Nanobody designs against a bacterial polymerase nucleotidyl transferase domain-containing protein

The starting design is a 118-residue nanobody that lays its CDR2 along a strand of the target, a bacterial polymerase nucleotidyl transferase domain-containing protein. All structures and binding effects here are inferred by computation rather than observed.

Target sequence: MTTISPKVEVSRDEIAAFCQRWQITEFALFGSILRDDFRPDSDVDVLVSFAPEAKWSLWDIIKMKEELKTKFSREVDFVEKECLRNPFRRYEILSTKQVIYAAQ

Starting design: QVQLVQSGGGLVQAGGSLRLSCAASVRLSGIHRNGWYRQAPGKQRELVADILAAFIKIYADSGKGRFTISRDNAKNTVYLQMNRLKPEDTAVYYCHARYGPRGSGDAWGQGTQVTVSS

This is the structural model for those sequences.
């Protein structure tokens, strides 16, 4: 079903380069993008884990979101794994995510 | 238990095209992600292309611009169209699926040899 959104084709190597540049050790997609009920106006839900030494400001996070917005041609809901505090939400996201990039 | 049956490989001259097919025994539901991987002799299995449920397609650079992944939900079949084939594309190609409410279902096809002669 190609109801309206532009076709999204993403380079895995560009995602890997993005992750390496921002010290992301795991990059995953979750939410409706993984199911047939994804809507044309839905955001892309992204879950990331940073290397322990990464020290990113709020402005750095905004830059990351803008780069991903360009790659996915739509808004990105950027979620940091270590900031998931609610155990039920955390369990749901971690048990349903699809990893796109993982560092060695 | 989901079974994936592959077809469409073979021998082709450089510059030629092949279309690989991967048919699932039942319609996949819930979370589903389908991918094509390849393994050349002496090398590790590598991703060629993924397609997530809706319409997100992810390609490795090795086949960028030459390979297209697609899915026909009515036939429970995923395709890999490979154009402008090079001898470096010679490998065994495997399809892979993840499925189910948690995306924990996991199946691999049997493998299909693709040989590109110069």

Numbering is sequential along each chain, with no antibody scheme, and residues are the binder's unless marked as the target's. Lys57 and Tyr59 pair backbone to backbone with target Val8, Val10 and Arg12, while Phe55, Ile56 and Ile58 rest on largely hydrophobic surface alongside. CDR1 reaches target Leu34, Asp36 and Gln98, and Arg102 in CDR3 meets target Glu92 and Ser95.

1. Variant Ile58Tyr/Gly103Lys is predicted to be strongly affinity-lowering relative to the start. Ile58 sits against target Arg12 and Ile100, and Gly103 grazes target Gln98. The variant cannot be placed reliably, so its contacts are unknown. A tyrosine ring may be too bulky here, but either swap could be responsible.

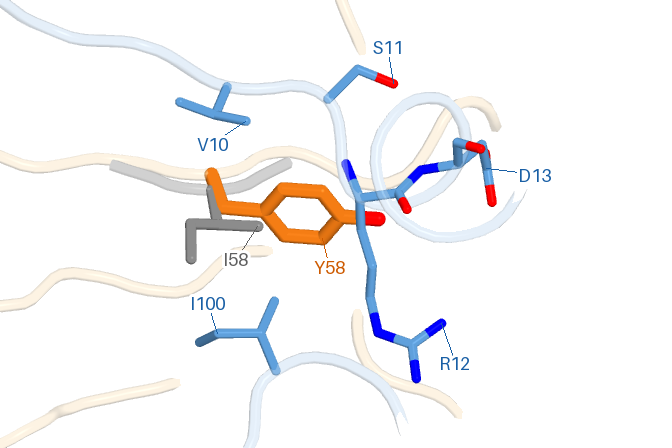
Ile58Tyr overlaid on the earlier pose near target Arg12 and Ile100, with the old side chain gray, the new one orange and target residues blue. These views use one predicted model apiece and draw its polar contacts as dashes; some don't hold up in repeat predictions, and the text doesn't count them.

2. The model says Phe55Pro greatly weakens the interface. Phe55 lies against target Ser5, Val8, Phe38 and Arg74, and with proline no dependable pose emerges. Proline removes both the aromatic ring and the backbone NH, and may distort the approach to the paired strand.

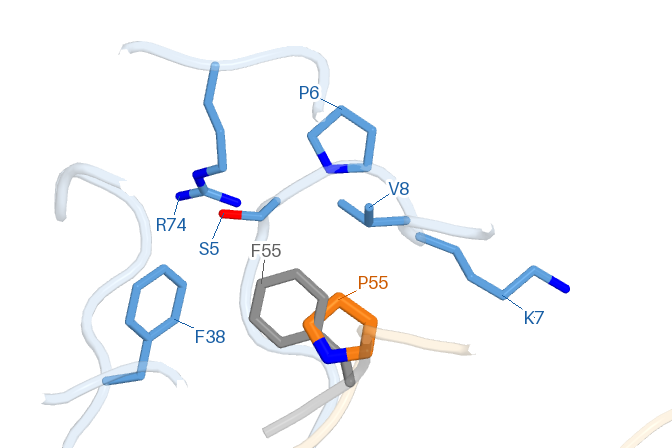
Phe55Pro overlaid on the earlier pose near target Ser5, Val8, Phe38 and Arg74.

3. On this prediction, Ile31Leu would make binding weaker. Ile31 touches target Leu34, Thr96 and Gln98, whereas leucine finds no lasting contact. His32 also loses its hydrogen bonds to target Leu34 and Asp36, and Arg27 its salt bridge to target Asp36. Moving the side chain's branch point seems to unsettle CDR1.

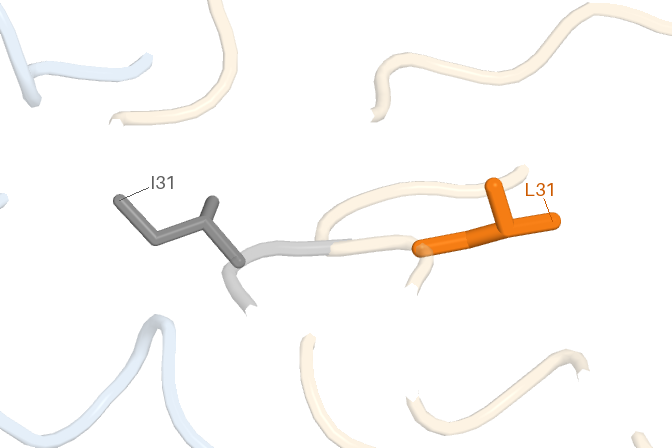
Ile31Leu, with the old binder overlaid on the new pose.

4. Variant Ala54Leu/Gly103Asn is predicted to be roughly affinity-preserving. Leu54 reaches target Asp36, where alanine has no stable contact, and Asn103 turns a glancing touch into hydrogen bonds with target Gln98 and the backbone of target Lys97. Losses may offset these gains: the Arg27 salt bridge goes, and Ile31 leaves target Leu34 and Thr96. The start remains the best design so far.

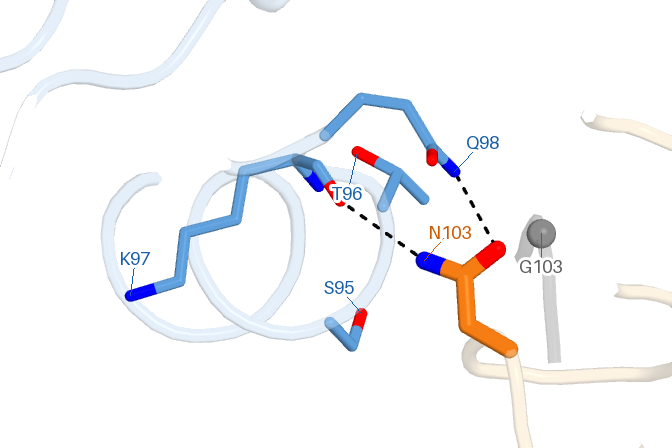
Gly103Asn beside target Lys97 and Gln98.

5. The model says Ala54Pro/Phe55Val greatly strengthens the interface. Val55 keeps the contact with target Phe38, trades phenylalanine's other packing for target Pro6 and Ile33, and adds a backbone hydrogen bond with target Val8. Pro54 only brushes target Asp36. Valine favors strand geometry and may extend the pairing, while proline may stiffen the preceding turn, though neither is tested alone. Both swaps carry forward.

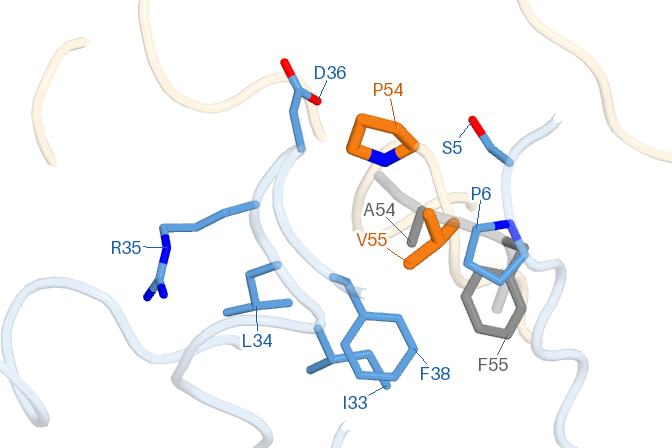
Ala54Pro/Phe55Val among target Pro6, Ile33, Asp36 and Phe38.

6. On this prediction, Val55Glu/Ile56Asp/Tyr59His would make binding much weaker. Val55 and Ile56 cover a hydrophobic patch that includes target Val8, Leu29, Ile33 and Phe38, and Tyr59 rests on target Glu9. The variant has no reliable placement. The cost of burying carboxylates in that patch is a likely cause, although histidine may contribute.

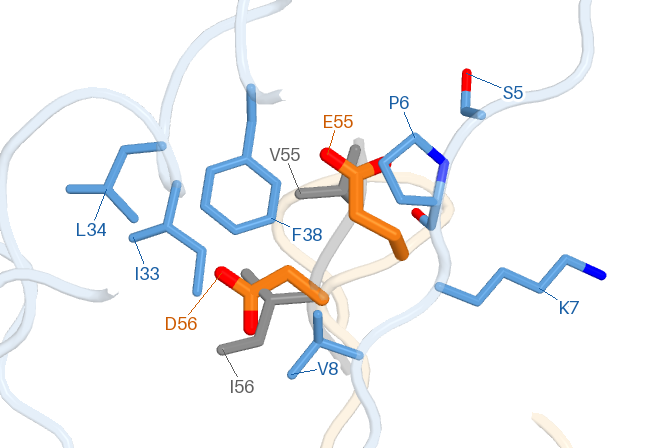
Val55Glu/Ile56Asp overlaid on the earlier pose near target Val8, Ile33 and Phe38.

7. Variant Arg33Asn/Ala53His/Ile58Thr is computed to be strongly affinity-lowering. Beforehand, Arg33 hydrogen-bonds to target Gln98 and Val99, Ala53 touches target Leu34, and Ile58 meets target Arg12 and Ile100. Afterward no convincing complex appears. Shorter reach at 33, crowding at 53 and less hydrophobic surface at 58 are all plausible reasons.

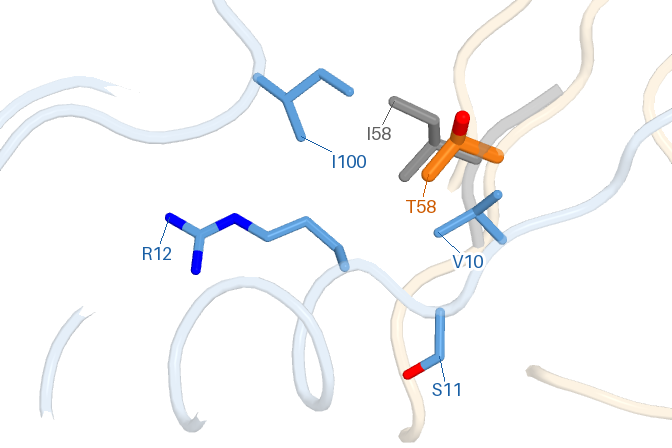
Ile58Thr overlaid on the earlier pose near target Val10, Arg12 and Ile100.

8. The model says Ile56Leu/Lys57Ile/Ile58Leu strengthens the interface. Leu56 retains target Val8, Leu29 and Ile33, and Ile57 keeps the backbone pairing with target Val8 and Val10. Leu58 holds target Arg12 and Ile100 and adds target Val10, which Tyr59 now also leans on. Leu52 gains a backbone hydrogen bond to target Gln98. The swaps together appear to seat the strand more snugly, and all join the best design so far.

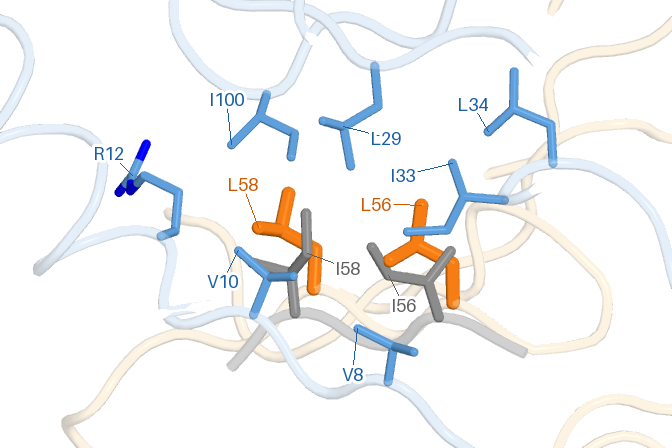
Ile56Leu/Ile58Leu against target Val8, Val10, Leu29, Ile33 and Ile100.

9. On this prediction, Gly100Arg would make binding stronger. Neither residue at this CDR3 position holds a steady contact with the target, so the contacts do not explain the gain. The swap carries forward.

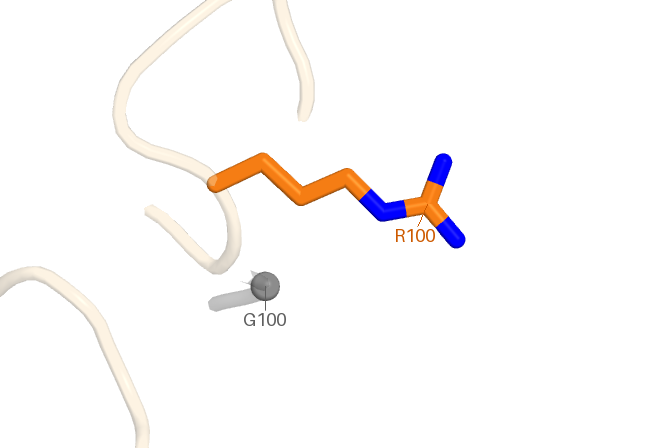
Gly100Arg, with no target residue near enough to draw.

10. Variant Leu56Met/Pro101Tyr is predicted to be strongly affinity-lowering. Leu56 nestles among target Val8, Leu29 and Ile33, and Pro101 skims target Ser95, but the variant finds no trustworthy pose. Flexible methionine may fit the patch less well, or losing proline may loosen CDR3.

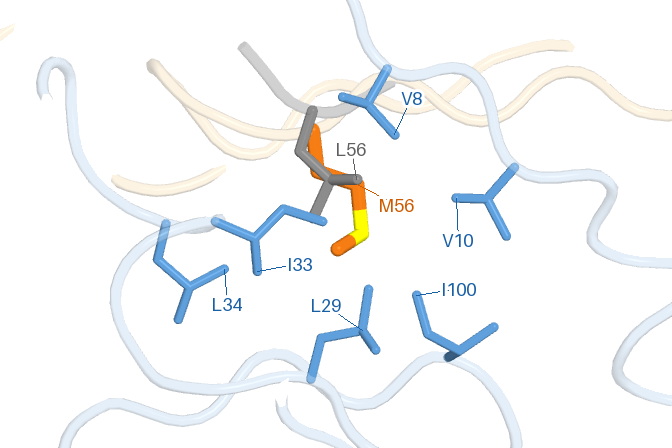
Leu56Met overlaid on the earlier pose near target Val8, Leu29 and Ile33.

11. The model says His32Gln/Leu52Ile weakens the interface. In the best design so far, His32 and Leu52 both press against target Gln98 and hydrogen-bond to it. Their replacements still touch it but lose the hydrogen bonds, which probably accounts for some of the decline.

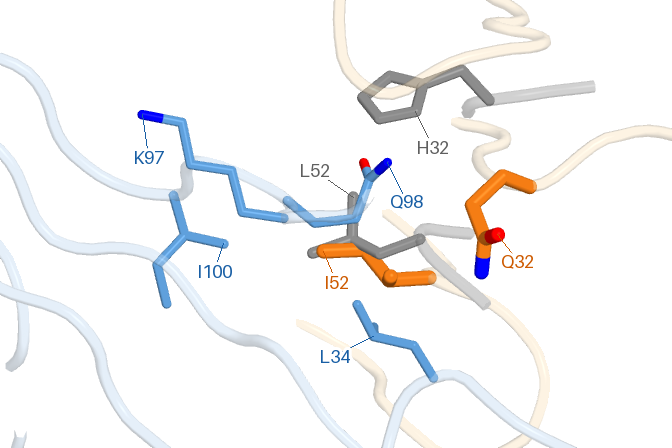
His32Gln/Leu52Ile around target Leu34 and Gln98.

12. On this prediction, Arg33Val would make binding weaker. Arginine's long side chain hydrogen-bonds to the backbone of target Val99, whereas valine scarcely reaches target Gln98. His32 also loses its hold on target Gln98, suggesting that Arg33 helps position its neighbor.

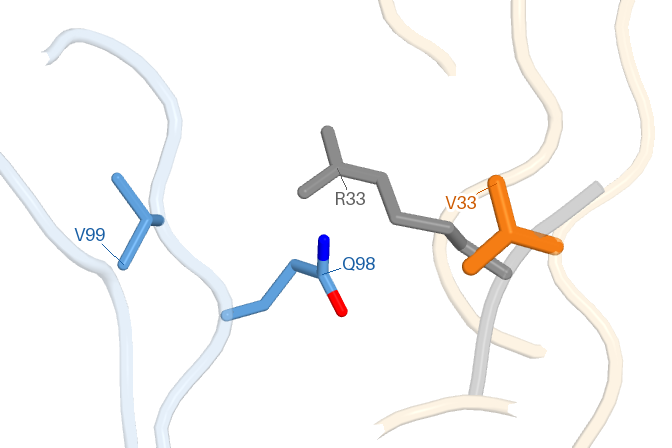
Arg33Val beside target Gln98 and Val99.

13. Variant Leu52Ile is computed to be strongly affinity-lowering. Ile52 stays against target Gln98 but lacks leucine's backbone hydrogen bond to it. His32 loses its bonds to the same residue, and Ala53 parts from target Leu34. Branching next to the backbone may shift this part of CDR2, and the swap could by itself explain design 11.

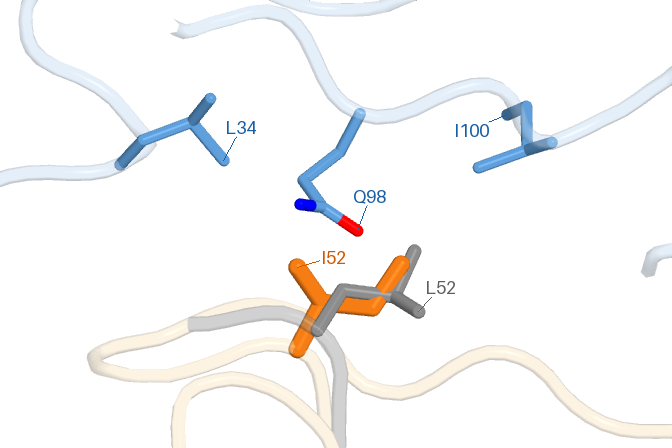
Leu52Ile near target Leu34, Gln98 and Ile100.

14. The model says Leu56Ile/Pro101Arg greatly weakens the interface. Position 56 exchanges target Leu29 for target Val10, and Arg101, like proline, only skims target Ser95. Leu52 stops packing against target Gln98, and Pro54 against target Asp36. These modest shifts hardly explain so large a drop. Earlier designs accommodate Ile56, which casts suspicion on the loss of Pro101 without isolating it.

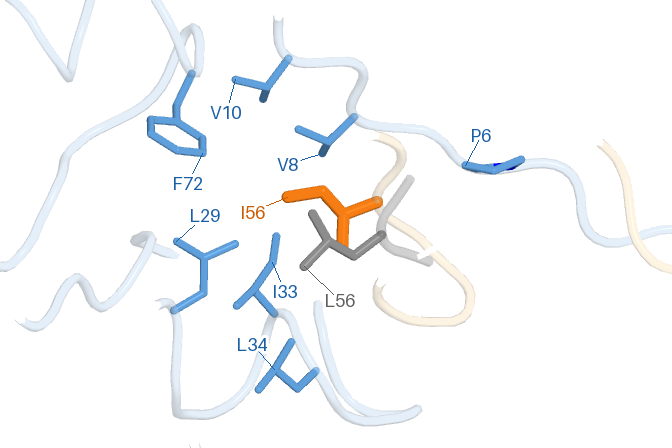
Leu56Ile among target Val8, Val10, Leu29 and Ile33.

15. On this prediction, Leu56Phe/Ile57Val/Tyr59Ser would make binding much weaker. Leu56 fills the hydrophobic patch, while Ile57 and Tyr59 pair with the strand and lean on target Lys7 and Glu9. No reliable pose remains after the swaps. Phenylalanine may overfill the patch, and serine gives up tyrosine's broad packing surface.

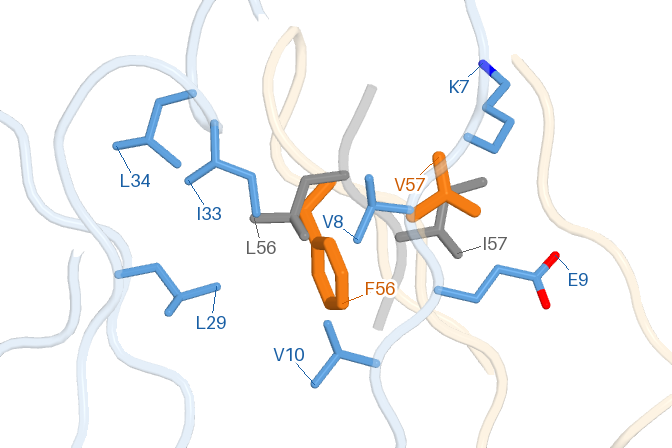
Leu56Phe/Ile57Val overlaid on the earlier pose near target Lys7, Val8, Leu29 and Ile33.

16. Variant Arg33Tyr is predicted to be strongly affinity-lowering. Tyrosine hydrogen-bonds to target Gln98 in place of arginine's bond to the backbone of target Val99, and His32 loses its contacts with target Gln98. As with valine, the arrangement that arginine appears to support comes apart.

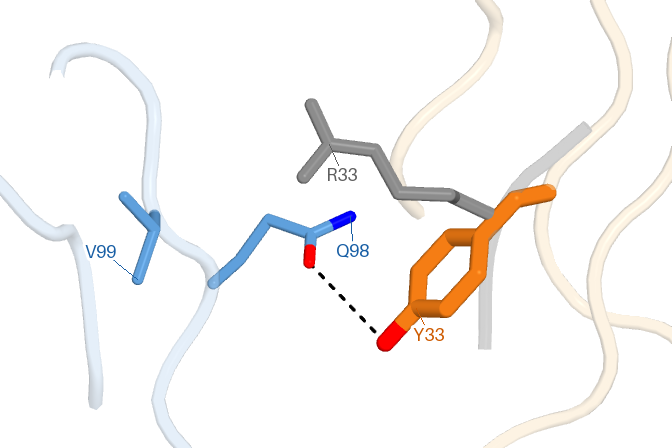
Arg33Tyr beside target Gln98 and Val99.

The best design overall is design 9, which carries Ala54Pro/Phe55Val/Ile56Leu/Lys57Ile/Ile58Leu/Gly100Arg. Its interface is modelled with confidence, and it is predicted to bind far better than the start.

Final design: QVQLVQSGGGLVQAGGSLRLSCAASVRLSGIHRNGWYRQAPGKQRELVADILAPVLILYADSGKGRFTISRDNAKNTVYLQMNRLKPEDTAVYYCHARYRPRGSGDAWGQGTQVTVSS

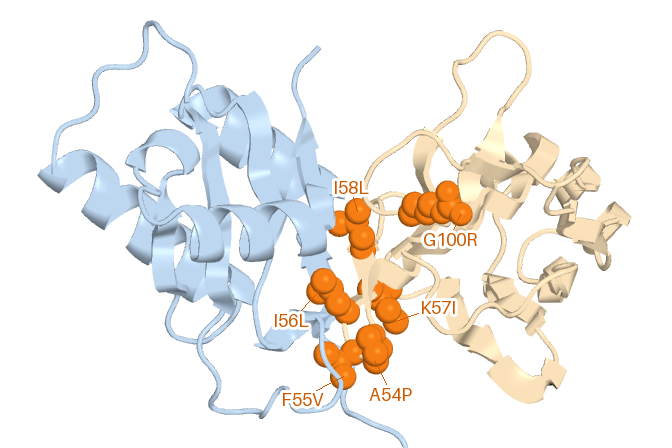
The whole final complex, with the target pale blue, the binder pale orange and side chains that differ from the start as orange spheres.

The predictions favor a binder whose positions 55, 57 and 59 pair through the backbone with target Val8, Val10 and Arg12. Medium-sized aliphatic side chains suit this stretch: Val55, following Pro54, against target Pro6 and Phe38; Leu56 against target Val8, Leu29 and Ile33; Ile57 against target Lys7; and Leu58 against target Val10, Arg12 and Ile100. Tyr59 covers target Glu9. Nearby, they favor His32 and Leu52 hydrogen-bonding to target Gln98, with Arg33 reaching the backbone of target Val99. Arg100 is favored for reasons the contacts leave open.

The predictions disfavor proline at 55, isoleucine at 52, valine or tyrosine at 33 and, in the starting design, leucine at 31. Acidic residues at 55 and 56, aromatic rings at 56 or 58, and replacements for Tyr59 or Pro101 also look risky, though that evidence comes only from combined swaps.